Client: The target is a fimbrial protein from Gammaproteobacteria.

Target sequence: MKKKATYKVASLGFFALMMASTMMDAQGSVQMQGSIIETACAIDVGSRDQTIDMGSLALTQIHRDGQGPVRPFVIRLVNCVLERQNPDKPNWQYFRVTFDGPHDHGLFGVNGQAKGVGLQIQRDDDGEIALPGQVMSVQTLTRGTRDLTYQLRLVANHDALAAGQYYSQLRFKLDYE

Starting binder: MKLKLTEEDKKKFREEFDKTPWGPDGGYLIQDNGSLEIELDLTDEEFEELKKIVSEEQKELIEEYRRKKRQ

Predicted starting complex, target first:
């Protein structure tokens, strides 16, 4: 009884709600403003969803060196502006990047068969190490296009090592001030 | 054999992250095709040192590999 009523209401509600939202939201562009208009920059489409080929690394190399080779990646910001849509607000001045993912001894954790390792992201400009879920230090915002360059590497977490395949997934966000 | 993530795997990862949204301005990084490997041409002495640093589960795999290589 409740399942059919819930299904019926959800189905009809979705259709009617979409129609009503369009009418009630006479400023259709207002619903879209939050992503584009409210941010100082756009993230280049090629930067929003990146796959990084990590390749092979000898277990003995990670043990001796503590880390593997650098895999650089870029987050490209485009169409950066300093002026806000609301002229009564001060210009954008700064931004901060946050990376998030599994936690492993202060590193980003990996999945799969490999053990004793995690991922480290280091900001190229000043060497700051990203911590999972923790916002990085502020950077000055500039107009136009800005490439944010990072160094990604596999790092020993000092647990016992195990050979095998691994993968991981991380996310990032920008906050403007 | 290396693990390669399909586009459907990547989509599923993004959906899991989207359950805890961070806001509209972000993206994803997927680390794919990673492998931590045991070198095939190690000497007996190098294999013994390797066994000291690996997990107990991995020690058996190393010893099995060593037996097969000697055959």
């Amino acid at each position: 009884m409740k399942k059919k009523a819930t299904y019926k209401v959800a189905s009809l509600g979705f259709f009617a709600l979409m129609m009503a939202s369009t009418m009630m939201d006479a400023q259709g562009s207002v619903q879209m403003q939050g992503s584009i208009i409210e941010t100082a920059c756009a993230i280049d489409v090629g930067s929003r969803d990146q796959t990084i080929d990590m390749g092979s690394l000898a277990l003995t190399q990670i043990h001796r060196d503590g880390q593997g080779p650098v895999r650089p990646f870029v987050i490209r910001l485009v169409n950066c502006v300093l002026e806000r849509q609301n002229p009564d607000k001060p210009n954008w001045q700064y931004f901060r990047v946050t990376f998030d993912g599994p936690h492993d001894h202060g590193l980003f954790g990996v999945n799969g068969q490999a053990k004793g390792v995690g991922l480290q992201i280091q900001r190229d400009d000043d060497g700051e190490i990203a911590l999972p879920g923790q916002v990085m230090s502020v950077q000055t915002l500039t107009r136009g296009t800005r490439d944010l360059t990072y160094q990604l590497r596999l790092v020993a977490n000092h647990d016992a090592l195990a050979a095998g395949q691994y993968y991981s997934q991380l996310r990032f966000k920008l906050d403007y001030e | 054999m290396k693990l390669k993530l399909t586009e459907e795997d990547k989509k599923k990862f993004r959906e899991e992250f989207d359950k805890t949204p961070w806001g509209p301005d972000g993206g994803y990084l997927i680390q794919d095709n990673g492998s931590l490997e045991i070198e095939l041409d190690l000497t007996d002495e190098e294999f013994e040192e390797l066994k000291k640093i690996v997990s107990e589960e991995q020690k058996e795999l190393i010893e099995e590999y060593r037996r097969k290589k000697r055959q």

Consultant: All the structures and binding effects discussed here are computed, not measured.

Client: The first round is Lys2→Tyr in the binder. What happens?

Consultant: It is predicted to be tolerated, ranking about level with the start. Lys2, in the binder's opening loop, only grazes target Gln165, and tyrosine finds no lasting partner, so the side chain seems to matter little. The start remains the template, meaning the best design so far, on which the next substitution is made.

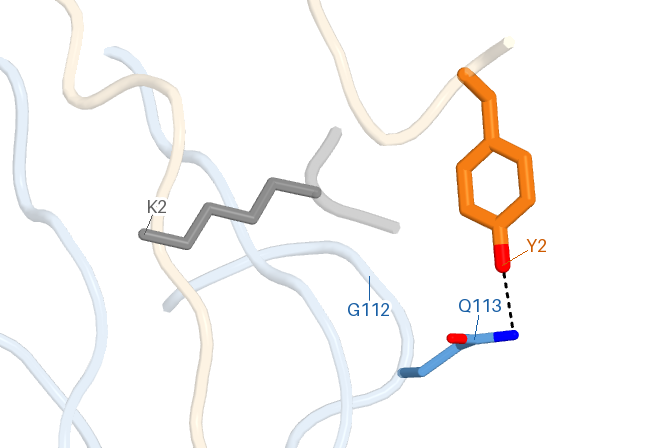
Lys2→Tyr near target Gly112 and Gln113, with the old binder overlaid on the new pose, the old side chain gray, the new one orange and target residues blue. Each close-up shows one of several predicted models, with close polar atoms joined by dashes; a bond that most other predictions lack is treated as absent in the text.

Client: What about Leu36→Tyr, in the binder's second strand?

Consultant: That ranks worse, so Leu36 stays. Leucine sits among the target's nonpolar Leu57, Leu59, Ile62, Ala114 and Val117. Tyrosine keeps these neighbours and reaches others, including Ala162 and Tyr166, but binder Val54 loses its contact with target Leu161. The larger ring with its polar hydroxyl probably crowds a site that leucine already fits.

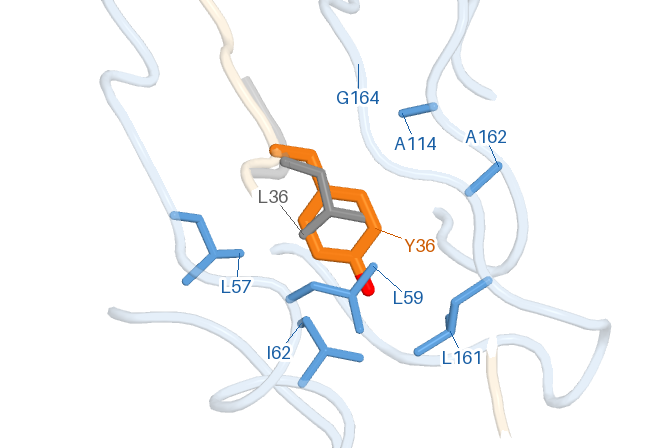
Leu36→Tyr among target Leu57, Leu59, Ile62, Ala114 and Leu161.

Client: And Asp32→Trp, in the first strand?

Consultant: A predicted loss, and it is dropped. Asp32 rests against target Thr51, with backbone hydrogen bonds to Ile52 and Met54. Tryptophan instead settles among target Leu119, Leu152 and Leu170, where binder Gln31 normally sits. The pose shifts, and the salt bridge from binder Arg14 to target Asp49 disappears. Burying the big ring may pull the strand out of alignment.

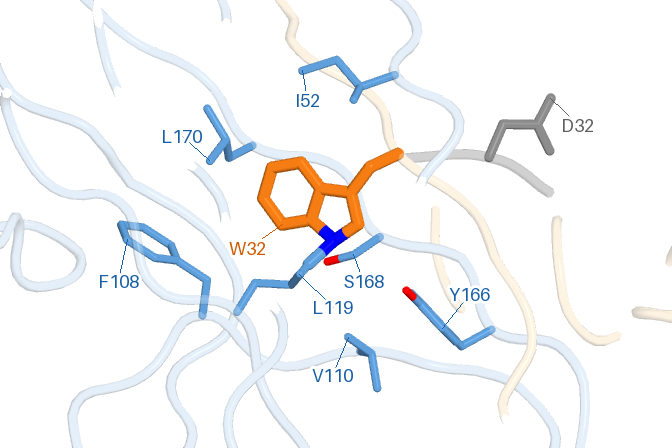
Asp32→Trp with target Ile52, Leu119, Tyr166, Ser168 and Leu170.

Client: How does Ile53→Val fare, in the second helix?

Consultant: It ranks better, and Val53 enters the template. Both residues lie against target His63 and Leu161 and form a backbone hydrogen bond with Leu161. Valine is also branched and nonpolar but one carbon smaller, so it might fit more easily. The unchanged contacts do not explain the gain.

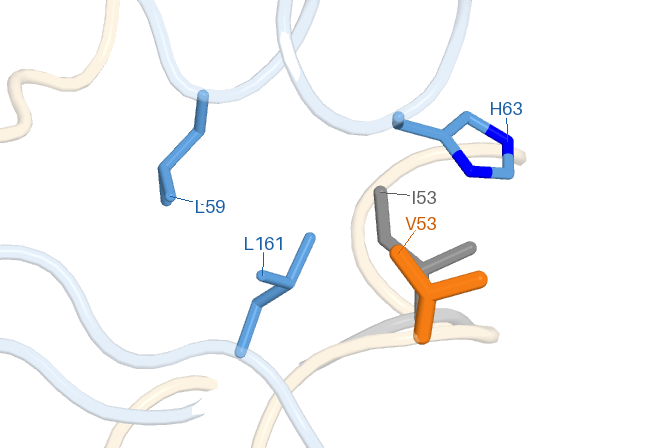
Ile53→Val beside target Leu59, His63 and Leu161.

Client: What does Asp32→Glu do?

Consultant: The ranking hardly moves, and the template keeps Asp32. Glutamate preserves the charge, the contact with target Thr51 and the backbone bonds to Ile52 and Met54. Unlike tryptophan, an acidic side chain presumably has little tendency to turn into the target's nonpolar groove.

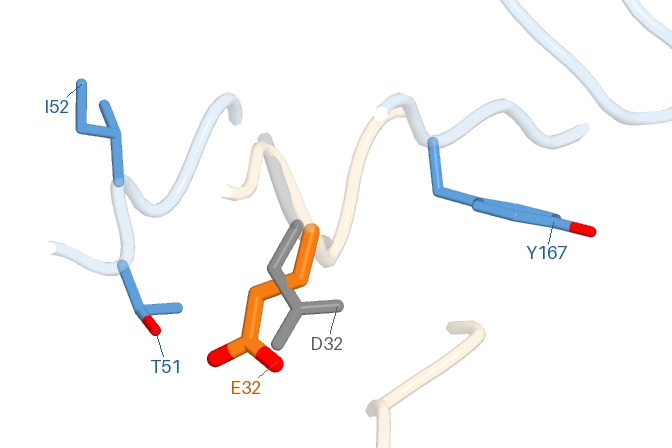
Asp32→Glu with target Thr51, Ile52 and Tyr167.

Client: And Leu29→Glu, also in the first strand?

Consultant: This is expected to be a far weaker binder, so Leu29 is retained. Leucine nestles among the target's aromatic residues, including Phe73, and pairs its backbone with Leu170. Glutamate gives up that packing and bonds to the backbone of target Gln50 and Ile52, normally the partners of binder residue 30. The strand appears to slip by one residue, probably to avoid burying a charge.

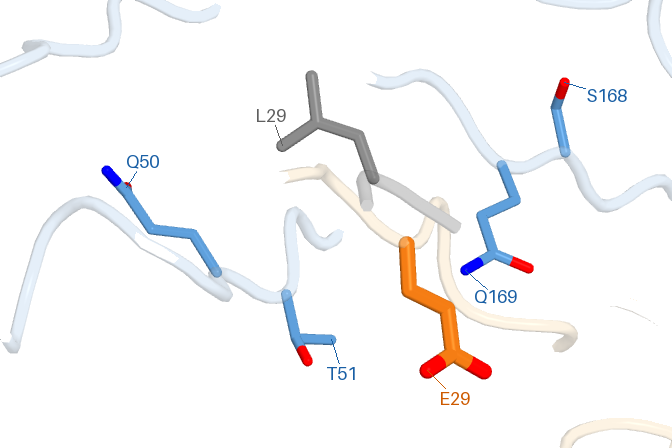
Leu29→Glu near target Gln50, Thr51, Ser168 and Gln169, with the old binder overlaid on the new pose.

Client: Next door is Tyr28→Phe. How does that round go?

Consultant: It is predicted to be severely damaging, and Tyr28 stays. Tyrosine pairs its backbone with target Arg48 and Gln50. Phenylalanine moves into Leu29's usual place, against target Phe73, Phe99, Leu170 and Phe172, while binder Leu5 and Lys10 lose their contacts with target Tyr167 and Thr51. Only a hydroxyl is removed, but it may be what keeps this ring out of the pocket and the strand in register.

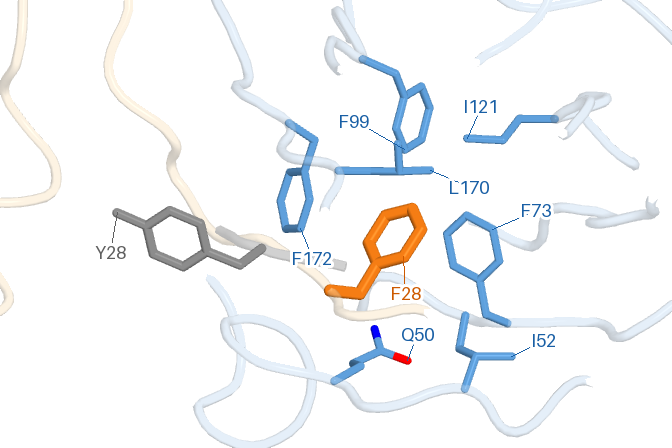
Tyr28→Phe among target Ile52, Phe73, Phe99, Leu170 and Phe172.

Client: What comes of Leu5→Met, in the opening loop?

Consultant: No real change is predicted, so leucine remains. Either side chain leans on target Tyr167, suggesting that this aromatic surface accepts more than one nonpolar shape of similar size.

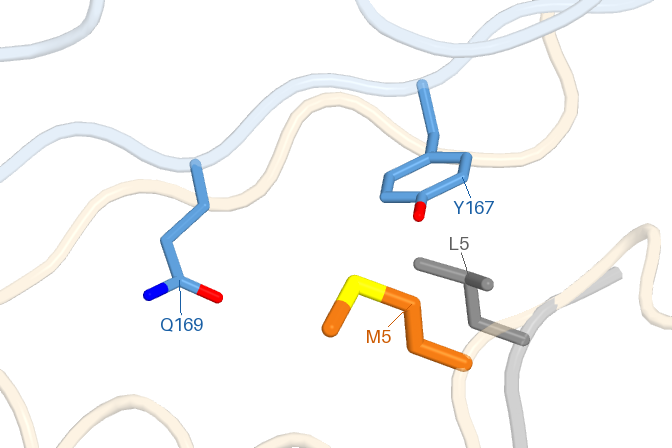
Leu5→Met beside target Tyr167 and Gln169.

Client: And Val54→Ile, in the loop after the second helix?

Consultant: It ranks alongside the template and is not adopted. Valine sits against target Leu161, whereas isoleucine only brushes Leu59, Ala160 and Leu161. The extra carbon apparently finds no useful space to fill.

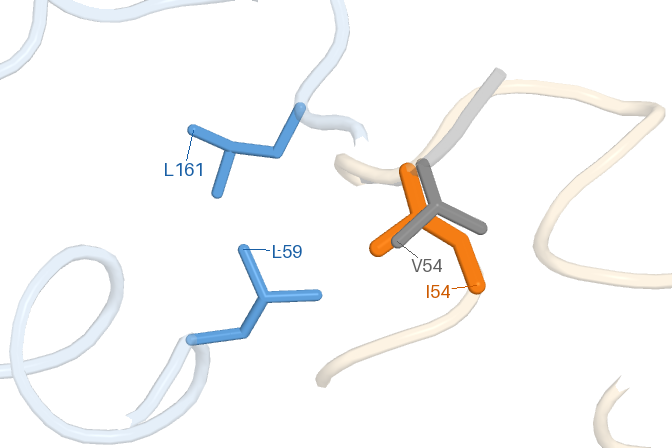
Val54→Ile with target Leu59 and Leu161.

Client: Does Met1→Thr change anything?

Consultant: It is predicted to be neutral, and Met1 stays. The methionine's backbone hydrogen bond to target Gln165 goes, and threonine makes no persistent contact. Chain ends are often mobile, which may be why that bond counts for little.

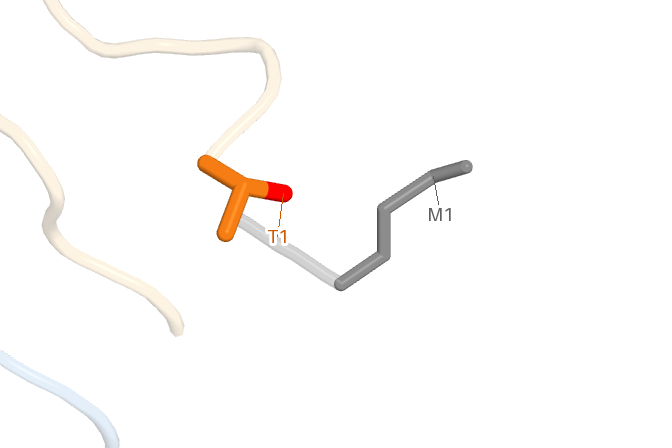
Met1→Thr, with the old binder overlaid on the new pose and no target residue near enough to draw.

Client: How about Asp25→Glu, in the loop before the first strand?

Consultant: The two rank about equally, so the template is unchanged. Both acids touch target Thr39 and pair their backbone with Leu174. The longer glutamate adds a hydrogen bond to the backbone of target Ile43, while binder Val53 loses its packing against Leu161. These changes may offset each other, or both may be minor.

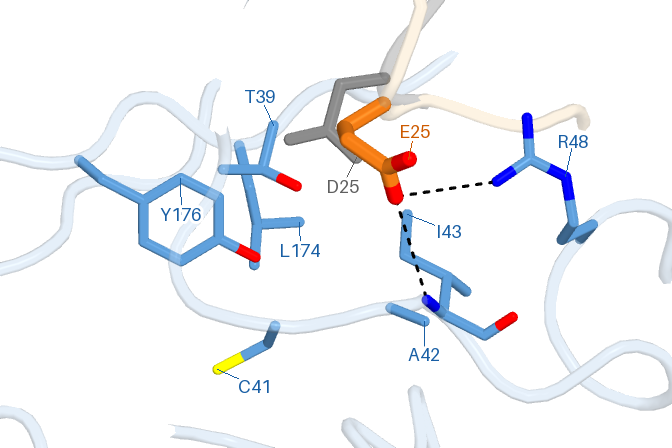
Asp25→Glu with target Thr39, Ile43, Leu174 and Tyr176.

Client: What is the outcome for Ile30→Phe, in the first strand?

Consultant: A predicted gain, and Phe30 joins Val53 in the template. Isoleucine contributes backbone bonds to target Gln50 and Ile52. Phenylalanine keeps them and also lies against target Thr51 and Gln169, on the strands to either side. A flat ring can cover the carbon portions of such polar side chains, so the benefit plausibly comes from added packing with the register intact.

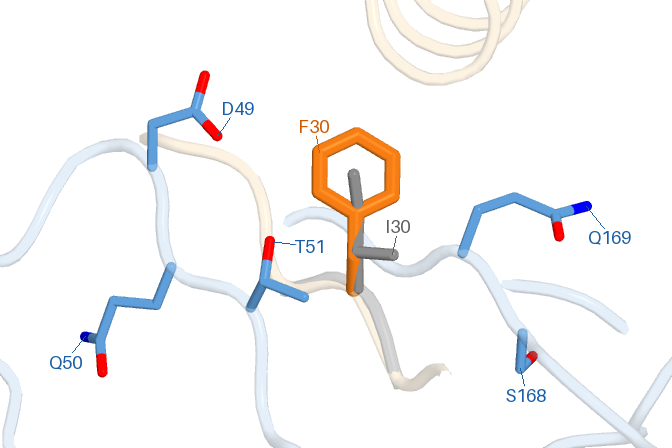
Ile30→Phe with target Gln50, Thr51, Ser168 and Gln169.

Client: And Gln58→Ser, in the third helix?

Consultant: It is predicted to be tolerated, without an advantage, so Gln58 is kept. Glutamine lies over target Ala162 and Ala163 and hydrogen bonds to the latter's backbone. The shorter serine only skims that loop, which suggests these contacts are dispensable.

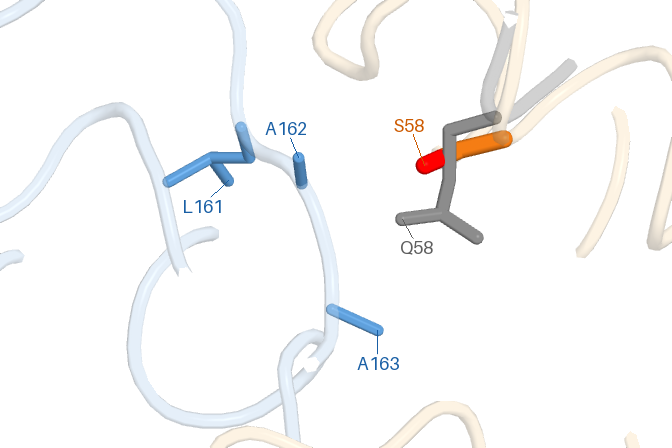
Gln58→Ser near target Leu161, Ala162 and Ala163.

Client: What happens with Phe17→Thr, in the first helix?

Consultant: It ranks much the same, and Phe17 remains. The ring spans target Gly101, Gln169, Leu170 and Arg171, while threonine reaches only Arg171. Meanwhile, the binder's first few residues pick up contacts with target Gln113 and Tyr167. That might compensate, but the contacts do not settle why losing the ring costs so little.

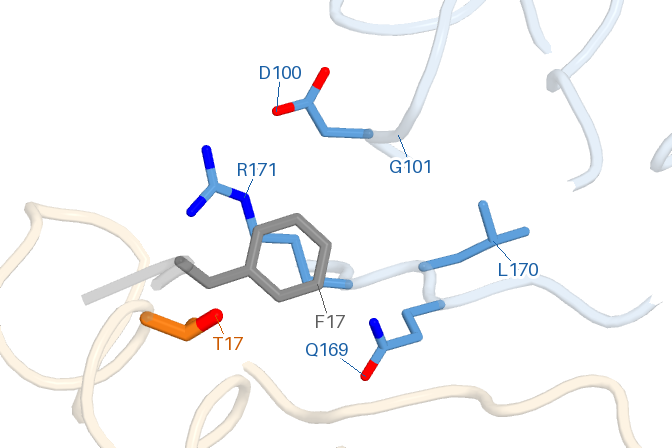
Phe17→Thr with target Gly101, Gln169, Leu170 and Arg171.

Client: How does Gln31→Phe compare, in the first strand?

Consultant: Neither a gain nor a loss is predicted, so Gln31 stays. Glutamine reaches target Met54, Leu119, Leu152 and Leu170. Phenylalanine keeps these and the backbone bond to Ser168, and adds Ile52. A ring should suit this nonpolar pocket, but binder Leu29 trades target Ile52 and Leu170 for Phe99 and Phe172, so the packing may simply be redistributed.

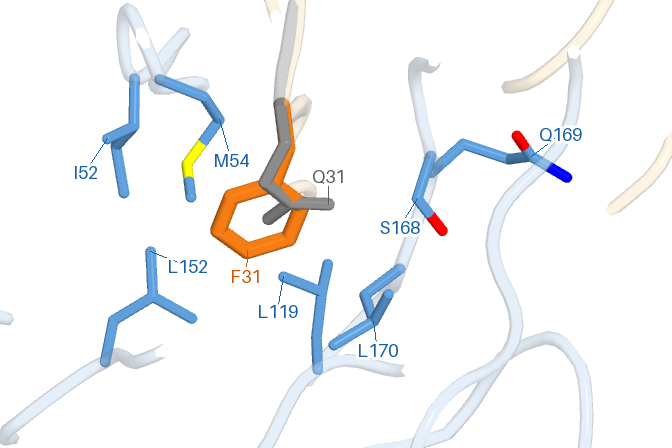
Gln31→Phe among target Ile52, Met54, Leu119, Leu152 and Leu170.

Client: And Ile62→Val, in the binder's third helix?

Consultant: It is predicted to be advantageous, and Val62 goes into the template. Neither residue has a stable contact with the target, and elsewhere binder Ile38 loses its contact with target Leu59. An effect on the binder's own packing is possible, but the interface offers no explanation.

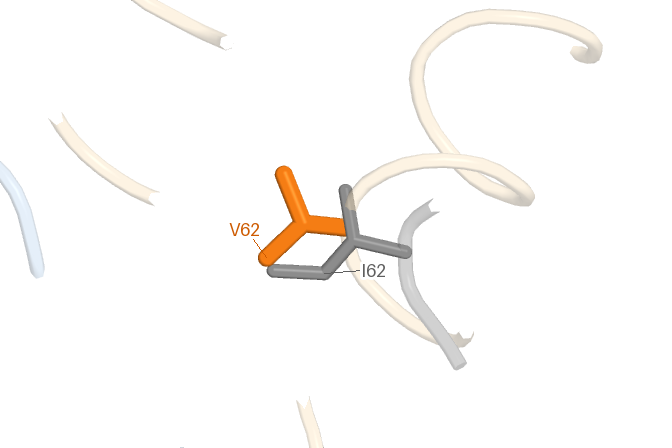
Ile62→Val in the binder, with no target residue near enough to draw.

Client: Which design ranks best overall?

Consultant: The one carrying Ile53→Val, Ile30→Phe and Ile62→Val. It ranks far better than the start, and its interface is predicted with confidence.

Final binder: MKLKLTEEDKKKFREEFDKTPWGPDGGYLFQDNGSLEIELDLTDEEFEELKKVVSEEQKELVEEYRRKKRQ

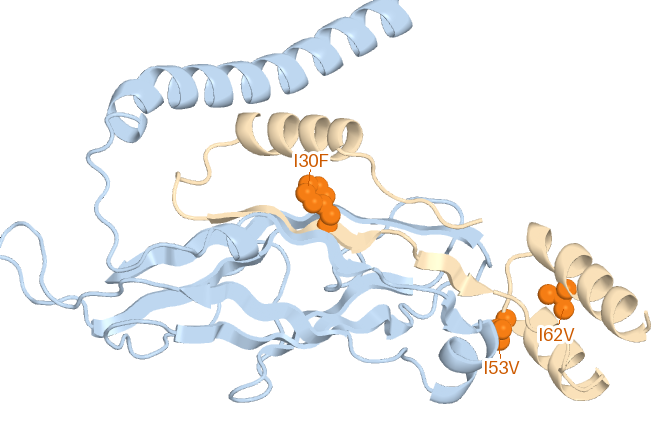
The whole final complex, with the target pale blue, the binder pale orange and the substituted Phe30, Val53 and Val62 side chains as orange spheres.

Client: So what does this target want from a binder?

Consultant: The predictions favor an extended segment, roughly binder residues 25 to 37, whose backbone pairs with target Arg48 to Leu59 on one side and Gly164 to Leu174 on the other. Facing into that groove, they favor leucine at binder positions 29 and 36, and accept glutamine or phenylalanine at 31. At the alternating positions they favor tyrosine at 28, phenylalanine at 30 and either acidic residue at 32.

Around this core, binder Phe13 and Trp22 cover the target strand running from Tyr167 to Lys173, and Arg14 pairs with target Asp49, though no substitution tests them. Valine is preferred to isoleucine at binder position 53, beside target His63, and at 62, away from the interface. Positions 1, 2, 5, 17, 25, 54 and 58 each tolerate the one alternative tried.

The predictions disfavor a negative charge at 29, a bulky tyrosine at 36, and phenylalanine at 28 or tryptophan at 32, where the rings take over a neighbour's pocket. Extra packing appears to help only when the strand keeps its register.